# A minibinder for a Patescibacteria Nudix hydrolase domain

Our target is a Nudix hydrolase domain-containing protein from the Patescibacteria group.

Target sequence: MLPTLLTTTILTNKNGDLLLVKRANNPFFGLWSLPGGKVNTDELLSESSIREIEEELGIKMKEVTPIGFIELDKPNHAIVFIYSSIFIFDEDKLDPATREISDIKWVSIDKIDSYEPFPPNHRKVIDFYLNKIQARKC

Starting binder: SEEEEAKETAELLASSEAVHDEIHALFDKPGFMKIMLPHIPSFLQFQRLYMQAAANPDKVTKEDRAEMKALKEQMKQLIAEVRAAQ

The two are predicted to dock like this:
């Protein structure tokens, strides 16, 4: 009955580039993706976003901003809550968890498709974000 | 007239954006998921129509505005339910 609750976070730098992380685990080993994961039972959605970033990248964000959500019906019913944040730390402070992440890259919006394939849910989150910034025309 | 329709679309976009911002502020509130889960399809349709209209306001029809208005009112009722549950 209840969908799986996920968070996924769009991190951007001062140039507007997106942070992609390369998966070191199955499923989707070797694919570029976004930070995120399952929401724990006793945590808020924003806390899940912040926790996943700290676990995967070694940085504790002070705030994340909710920008929307998407529904997934395959393979399982899930709701992905989408957060964004502007990364203001020194980029050298990123410390990817080597068991989970083999590489990281800041990628301009114009070049994002050259990093395909993405996991299907992350492709949908990227598309959501790109449509949102086009709608604002900023 | 075209001018009246453009004004109606602009007003609807502004009020719909405000409703989306209110919904997003409720993500962390107790009871949000319980109240919203039965209405996820309506939530998604409201989000989709808003983003389409914001990207192409000149393409927004009277039927589009009517659907957006109905979904906006439904979302406002859900927001009130979440706030009342606090």
């Amino acid at each position: 009955m209840l969908p799986t609750l996920l968070t996924t976070t769009i991190l951007t730098n001062k140039n507007g580039d997106l942070l992609l992380v390369k998966r070191a685990n199955n499923p989707f080993f070797g694919l570029w993706s976004l930070p995120g994961g399952k929401v724990n039972t006793d945590e808020l959605l924003s806390e899940s976003s912040i926790r996943e970033i700290e676990e995967e990248l070694g940085i504790k964000m002070k705030e994340v901003t909710p920008i929307g959500f998407i529904e997934l019906d395959k393979p399982n019913h899930a709701i992905v809550f989408i957060y964004s944040s502007i990364f203001i730390f020194d980029e050298d402070k990123l410390d990817p968890a080597t068991r989970e992440i083999s590489d990281i890259k800041w990628v301009s919006i114009d070049k994002i498709d050259s990093y395909e394939p993405f996991p299907p849910n992350h492709r949908k989150v990227i598309d959501f974000y790109l449509n949102k910034i086009q709608a604002r025309k900023c | 007239s075209e001018e009246e329709e453009a004004k109606e679309t602009a007003e609807l976009l502004a009020s719909s954006e405000a409703v989306h911002d209110e919904i997003h502020a409720l993500f962390d509130k107790p009871g949000f998921m319980k109240i919203m889960l039965p209405h996820i399809p309506s939530f998604l349709q409201f989000q989709r129509l808003y983003m389409q209209a914001a990207a192409n306001p000149d393409k927004v029809t009277k039927e589009d505005r009517a659907e957006m208005k109905a979904l906006k009112e439904q979302m406002k009722q859900l927001i009130a339910e979440v706030r009342a549950a606090q």

Every structure and outcome here is a computer prediction, not a measurement.

## The first helix and its loop

Round 1 changes the binder's E to D at position 17 and D to N at position 28. Scoring the pair suggests much poorer binding. Originally, E17 forms a salt bridge with target R136, and D28 hydrogen-bonds to target L45 and S46. With one acid shortened and the other neutralized, the model cannot place the binder reliably. Either mutation could be responsible.

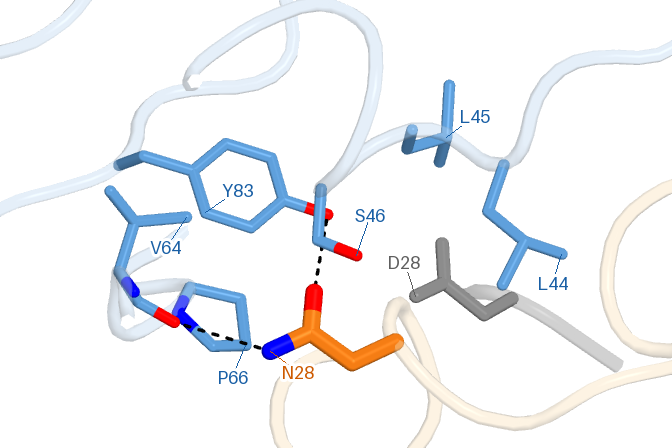
D to N at position 28, with the old side chain gray, the new one orange, and target residues, including L44, L45 and S46, blue. Here and below, any dashes link polar atoms that lie close in one sampled model; the text goes by what most predictions agree on, which may be fewer bonds.

Round 2 tries H to T at position 24. From what the model says, this likely enhances binding. Both side chains rest against target P66, I67 and G68, but the smaller threonine may let the helix settle differently. The binder shifts, trading its E17 salt bridge for one between D21 and target K132. We keep T24.

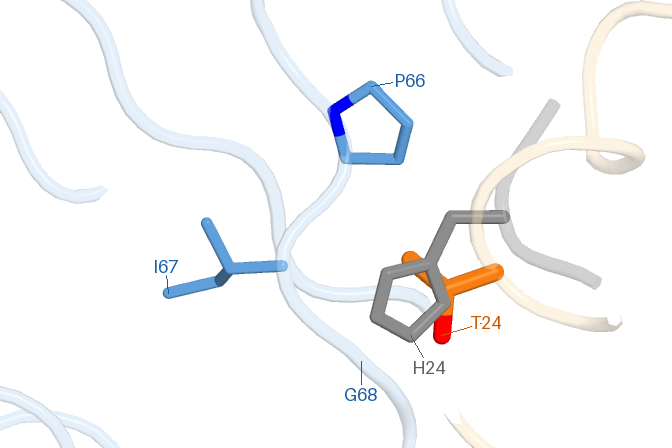
H to T at position 24, beside target P66, I67 and G68.

## Around the target's L45 and F69

Round 3 combines M to R at position 33 with A to L at position 54. This variant gains predicted affinity. Methionine touches target L5 and F81, whereas arginine lies against L5 and L45 and hydrogen-bonds to the target backbone at N40, T41 and E43. Position 54 has no lasting contact either way, so arginine is the plausible contributor, though it is not tested alone. Both carry forward.

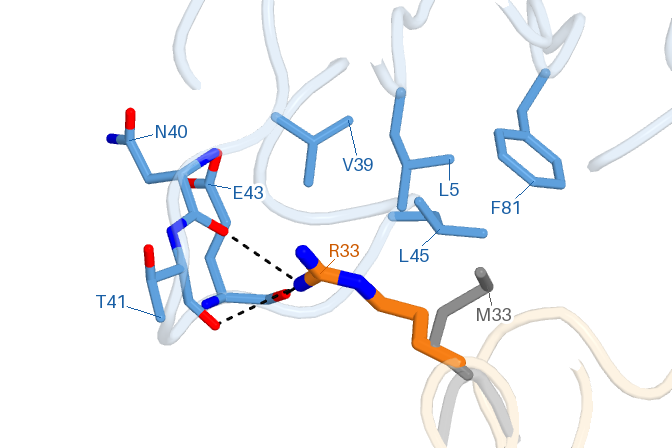
M to R at position 33, with target L5, N40, T41, E43 and L45.

Round 4 brings H to F at position 20 and Q to N at position 47. Scoring them suggests better binding. Both new residues touch target F69, while position 20 gives up target G68 and F128, and position 47 loses its hydrogen bond to the F69 backbone. These contacts don't readily explain the gain. Both mutations join the best design so far.

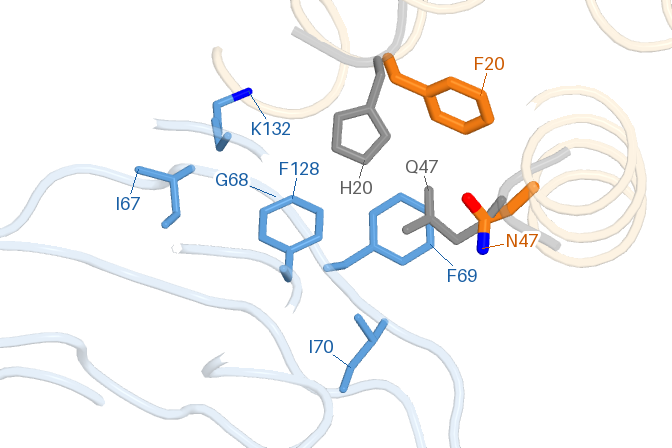
H to F at position 20 and Q to N at position 47, near target G68, F69 and F128.

Round 5 changes N to R at position 47, which the model says likely diminishes binding. Arginine still touches target F69 and even restores the backbone hydrogen bond. Perhaps accommodating a long, charged side chain costs more than that bond returns. N47 stays.

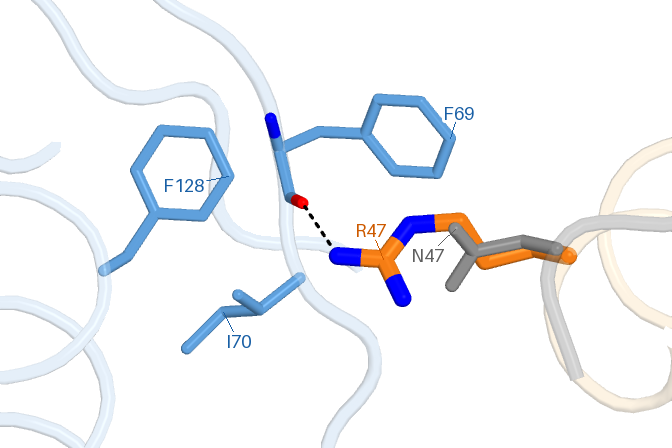
N to R at position 47, with target F69, I70 and F128.

Round 6 pairs D to A at position 21 with F to K at position 27. The variant loses a great deal of predicted affinity. Alanine cannot form the salt bridge to target K132, and lysine replaces a ring nestled among target L45, P66, G68, F69, F81 and Y83. No dependable bound arrangement emerges, and we keep neither.

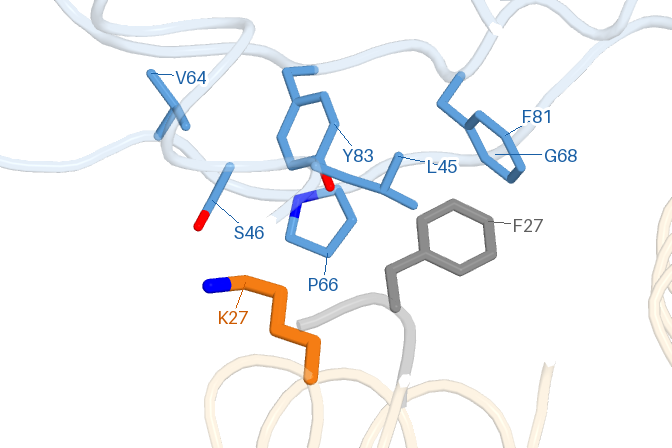
F to K at position 27, among target L45, P66, F81 and Y83.

Round 7 repeats F to K at position 27, now with F to L at position 43. Scoring these suggests poorer binding. Leucine retains the contact with target F69. Lysine finds backbone hydrogen bonds at target G68 and I82, but its charge probably suits this largely nonpolar patch less than a ring does. The binder's D21 salt bridge also disappears.

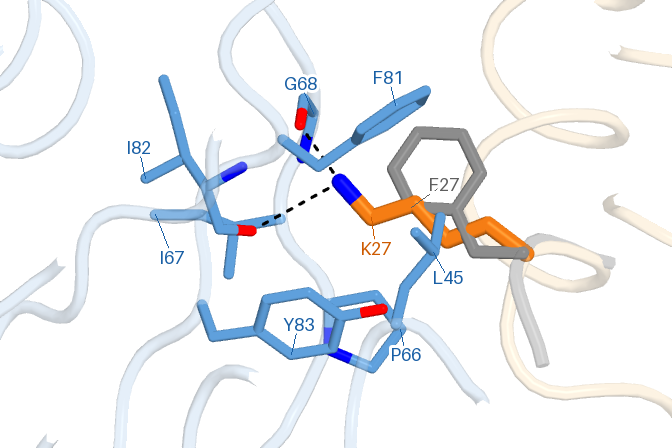
F to K at position 27, with target L45, G68, F81 and I82.

## The second helix and the target's E71

Round 8 makes F to Y at position 32 and R to K at position 48. According to the model, this likely diminishes binding sharply. F32 grazes target L45 and F81, and R48 forms a salt bridge with target E71. Neither replacement holds a steady contact, and the binder shifts. Lysine keeps the charge but may lack the reach.

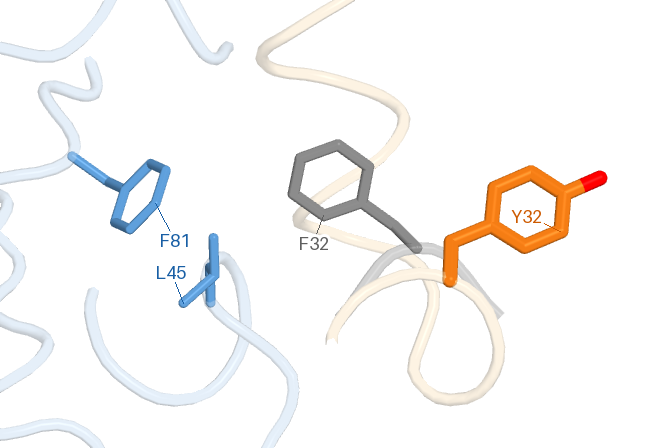
F to Y at position 32, with target L45 and F81.

Round 9 takes L to F at position 37 and L to M at position 44. This variant loses predicted affinity. Position 37 goes from brushing target L2 to lying against P3, L5, I79 and F81, while position 44 leaves target E71 and I79 for I70. The binder also loses D21's salt bridge and D28's hydrogen bond to target Y83, which may outweigh its new contacts.

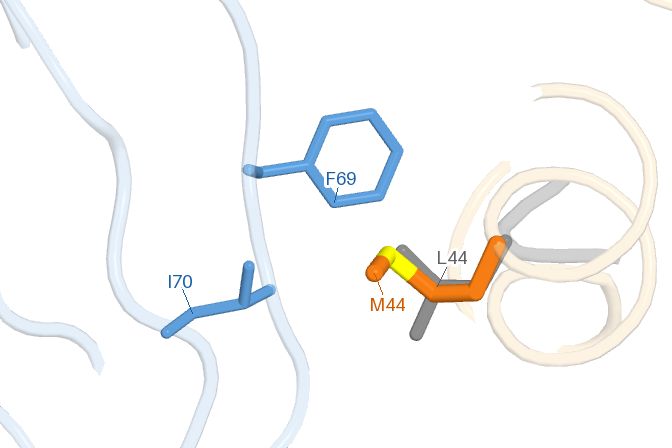
L to M at position 44, near target F69 and I70, with the old binder overlaid on the new pose.

Round 10 tests L to F at position 44 alone. Scoring it suggests far poorer binding. The ring keeps target E71 and I79 and adds F69 and I70, but binder R33 loses its hydrogen bond to target N40. Extra bulk here may disturb the fit elsewhere, so leucine stays.

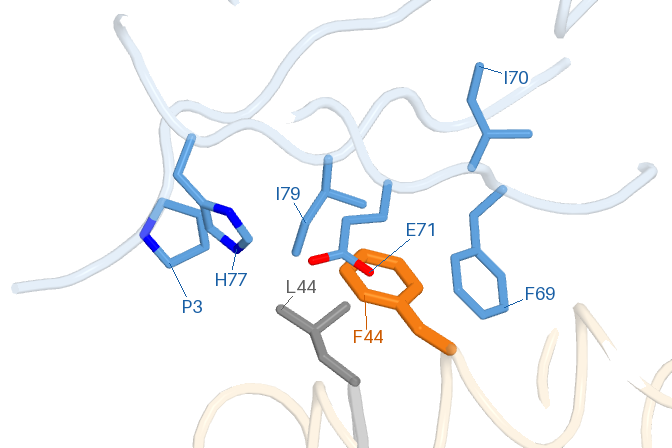
L to F at position 44, against target F69, I70, E71 and I79.

## The target's F69 strand and S46

Round 11 changes F to N at position 20 and R to L at position 48. From what the model says, binding likely falls steeply. Asparagine only skims target F69, where phenylalanine sat, and leucine cannot replace the salt bridge to target E71. This round cannot separate the two losses.

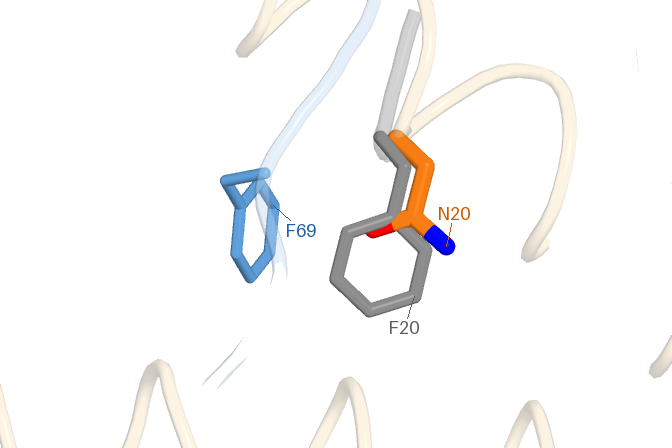
F to N at position 20, beside target F69.

Round 12 introduces N to L at position 47 and M to F at position 51. The variant loses much of its predicted affinity. Leucine keeps target F69 and adds I70, while neither residue at 51 engages the target consistently. The contacts leave this drop unexplained.

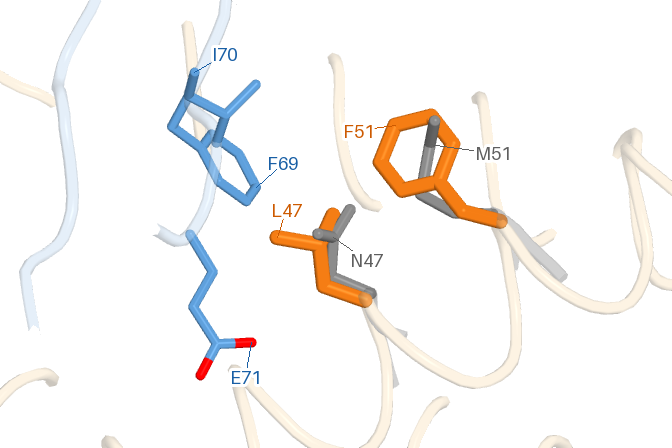
N to L at position 47 and M to F at position 51, with target F69, I70 and E71.

Round 13 tries D to M at position 28 and R to S at position 48. Scoring the pair suggests much poorer binding. D28 hydrogen-bonds to target S46 and Y83, and R48 pairs with target E71. With both replaced, the binder's placement becomes uncertain, plausibly because two polar anchors go at once.

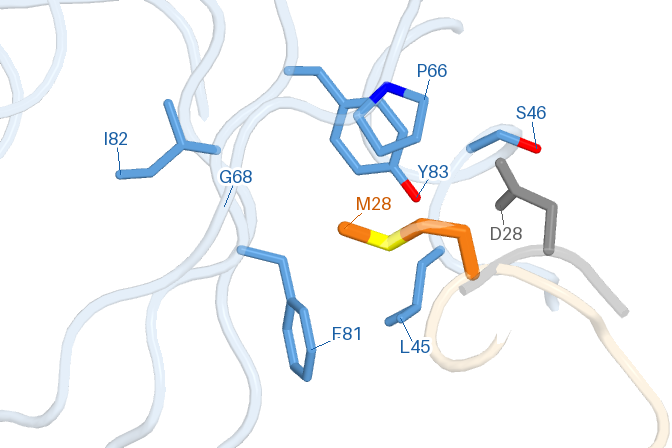
D to M at position 28, near target L45, S46 and Y83.

Round 14 is F to Q at position 20, which the model says likely has little effect on binding. Glutamine makes only glancing contact with target F69, so the binder's ring seems dispensable. That points toward R48 as the larger loss in round 11, although glutamine and asparagine need not behave alike. We retain F20.

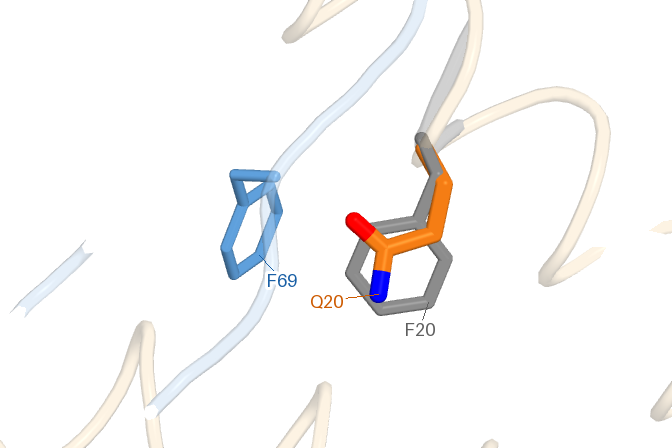
F to Q at position 20, beside target F69.

Round 15 combines D to T at position 28 with N to V at position 47. This variant suffers a large loss of predicted affinity. The binder docks differently: position 28 leaves target S46 and Y83 for V39, T41 and D42, and valine touches target F81 as well as F69. Aspartate's hydrogen bonds may help set the orientation.

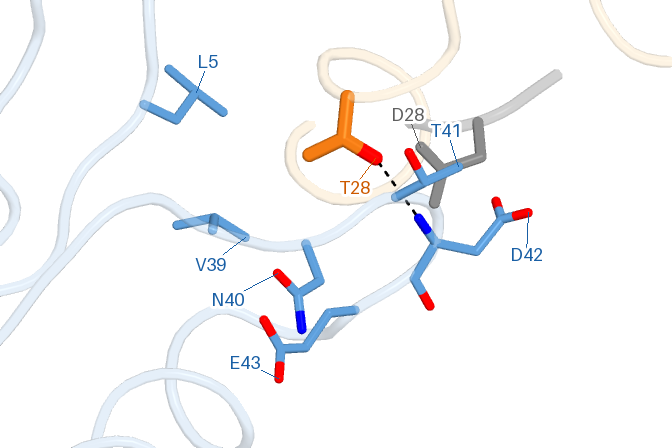
D to T at position 28, near target V39, T41 and D42, with the old binder overlaid on the new pose.

## Along the second helix

Round 16 makes R to K at position 33 and F to Y at position 43. Scoring them suggests essentially unchanged binding. Lysine preserves the backbone hydrogen bonds to target N40 and E43 and adds T41, while tyrosine keeps target F69 and adds I79. Similar chemistry seems to do a similar job, and the best design so far stands.

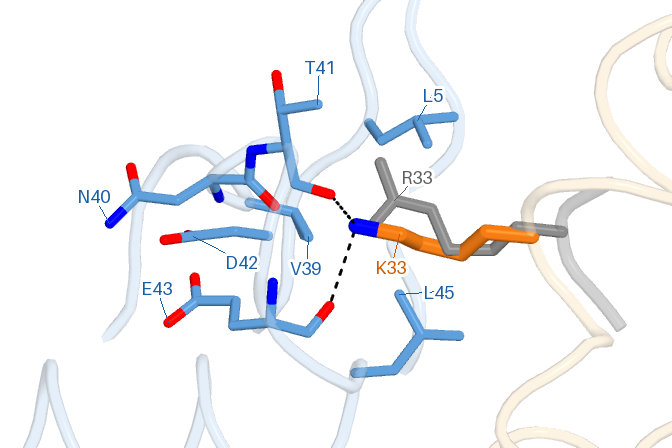
R to K at position 33, with target N40, T41, E43 and L45.

Round 17 changes L to A at position 49. By the model's account, this likely enhances binding. Neither residue makes sustained contact with the target. Elsewhere, binder R33 picks up target L45 and binder I40 lets go of target I79, so any benefit looks indirect, with no clear cause. We keep A49.

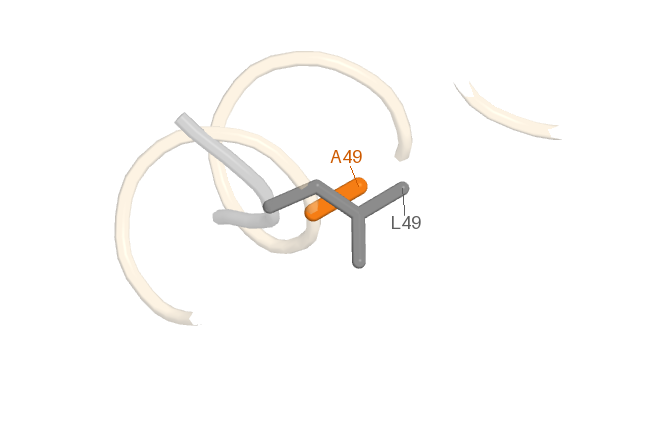
L to A at position 49, with no target residue near enough to draw.

## The whole interface

The best design overall carries F20, T24, R33, N47, A49 and L54, and is predicted to bind far better than the start.

Final sequence: SEEEEAKETAELLASSEAVFDEITALFDKPGFRKIMLPHIPSFLQFNRAYMQALANPDKVTKEDRAEMKALKEQMKQLIAEVRAAQ

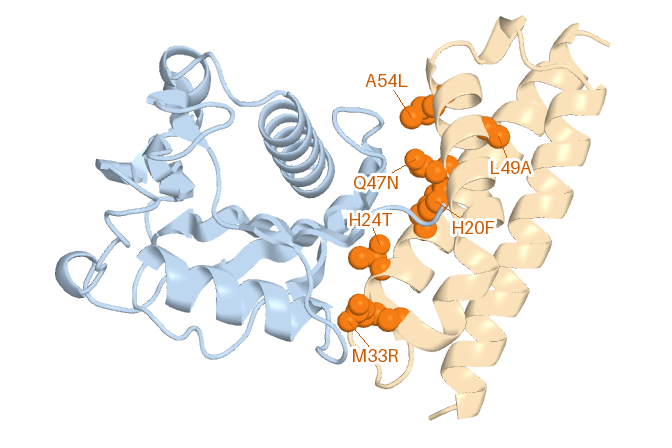
The final complex, with the target pale blue, the binder pale orange, and side chains that differ from the start as orange spheres.

So what does this target want? The predictions favor a nonpolar center, with the binder's aromatic F27 against target L45, P66, F69 and F81, a compact T24 beside target P66 and I67, and leucine at 44. Around target F69, they favor a small, polar N47, while tolerating glutamine at binder position 20 and tyrosine at 43.

At the edges, they favor polar anchors: D28 for target S46 and Y83, arginine or lysine at 33 for the target backbone at N40 and E43, and salt bridges from D21 to target K132 and from R48 to target E71. These roles, like those of F27 and Y43, are inferred from paired mutations.

The predictions argue against a charge at 27, a bulky ring at 44, arginine at 47, and replacing D28 or R48. They also favor preserving the overall fit over simply adding contacts.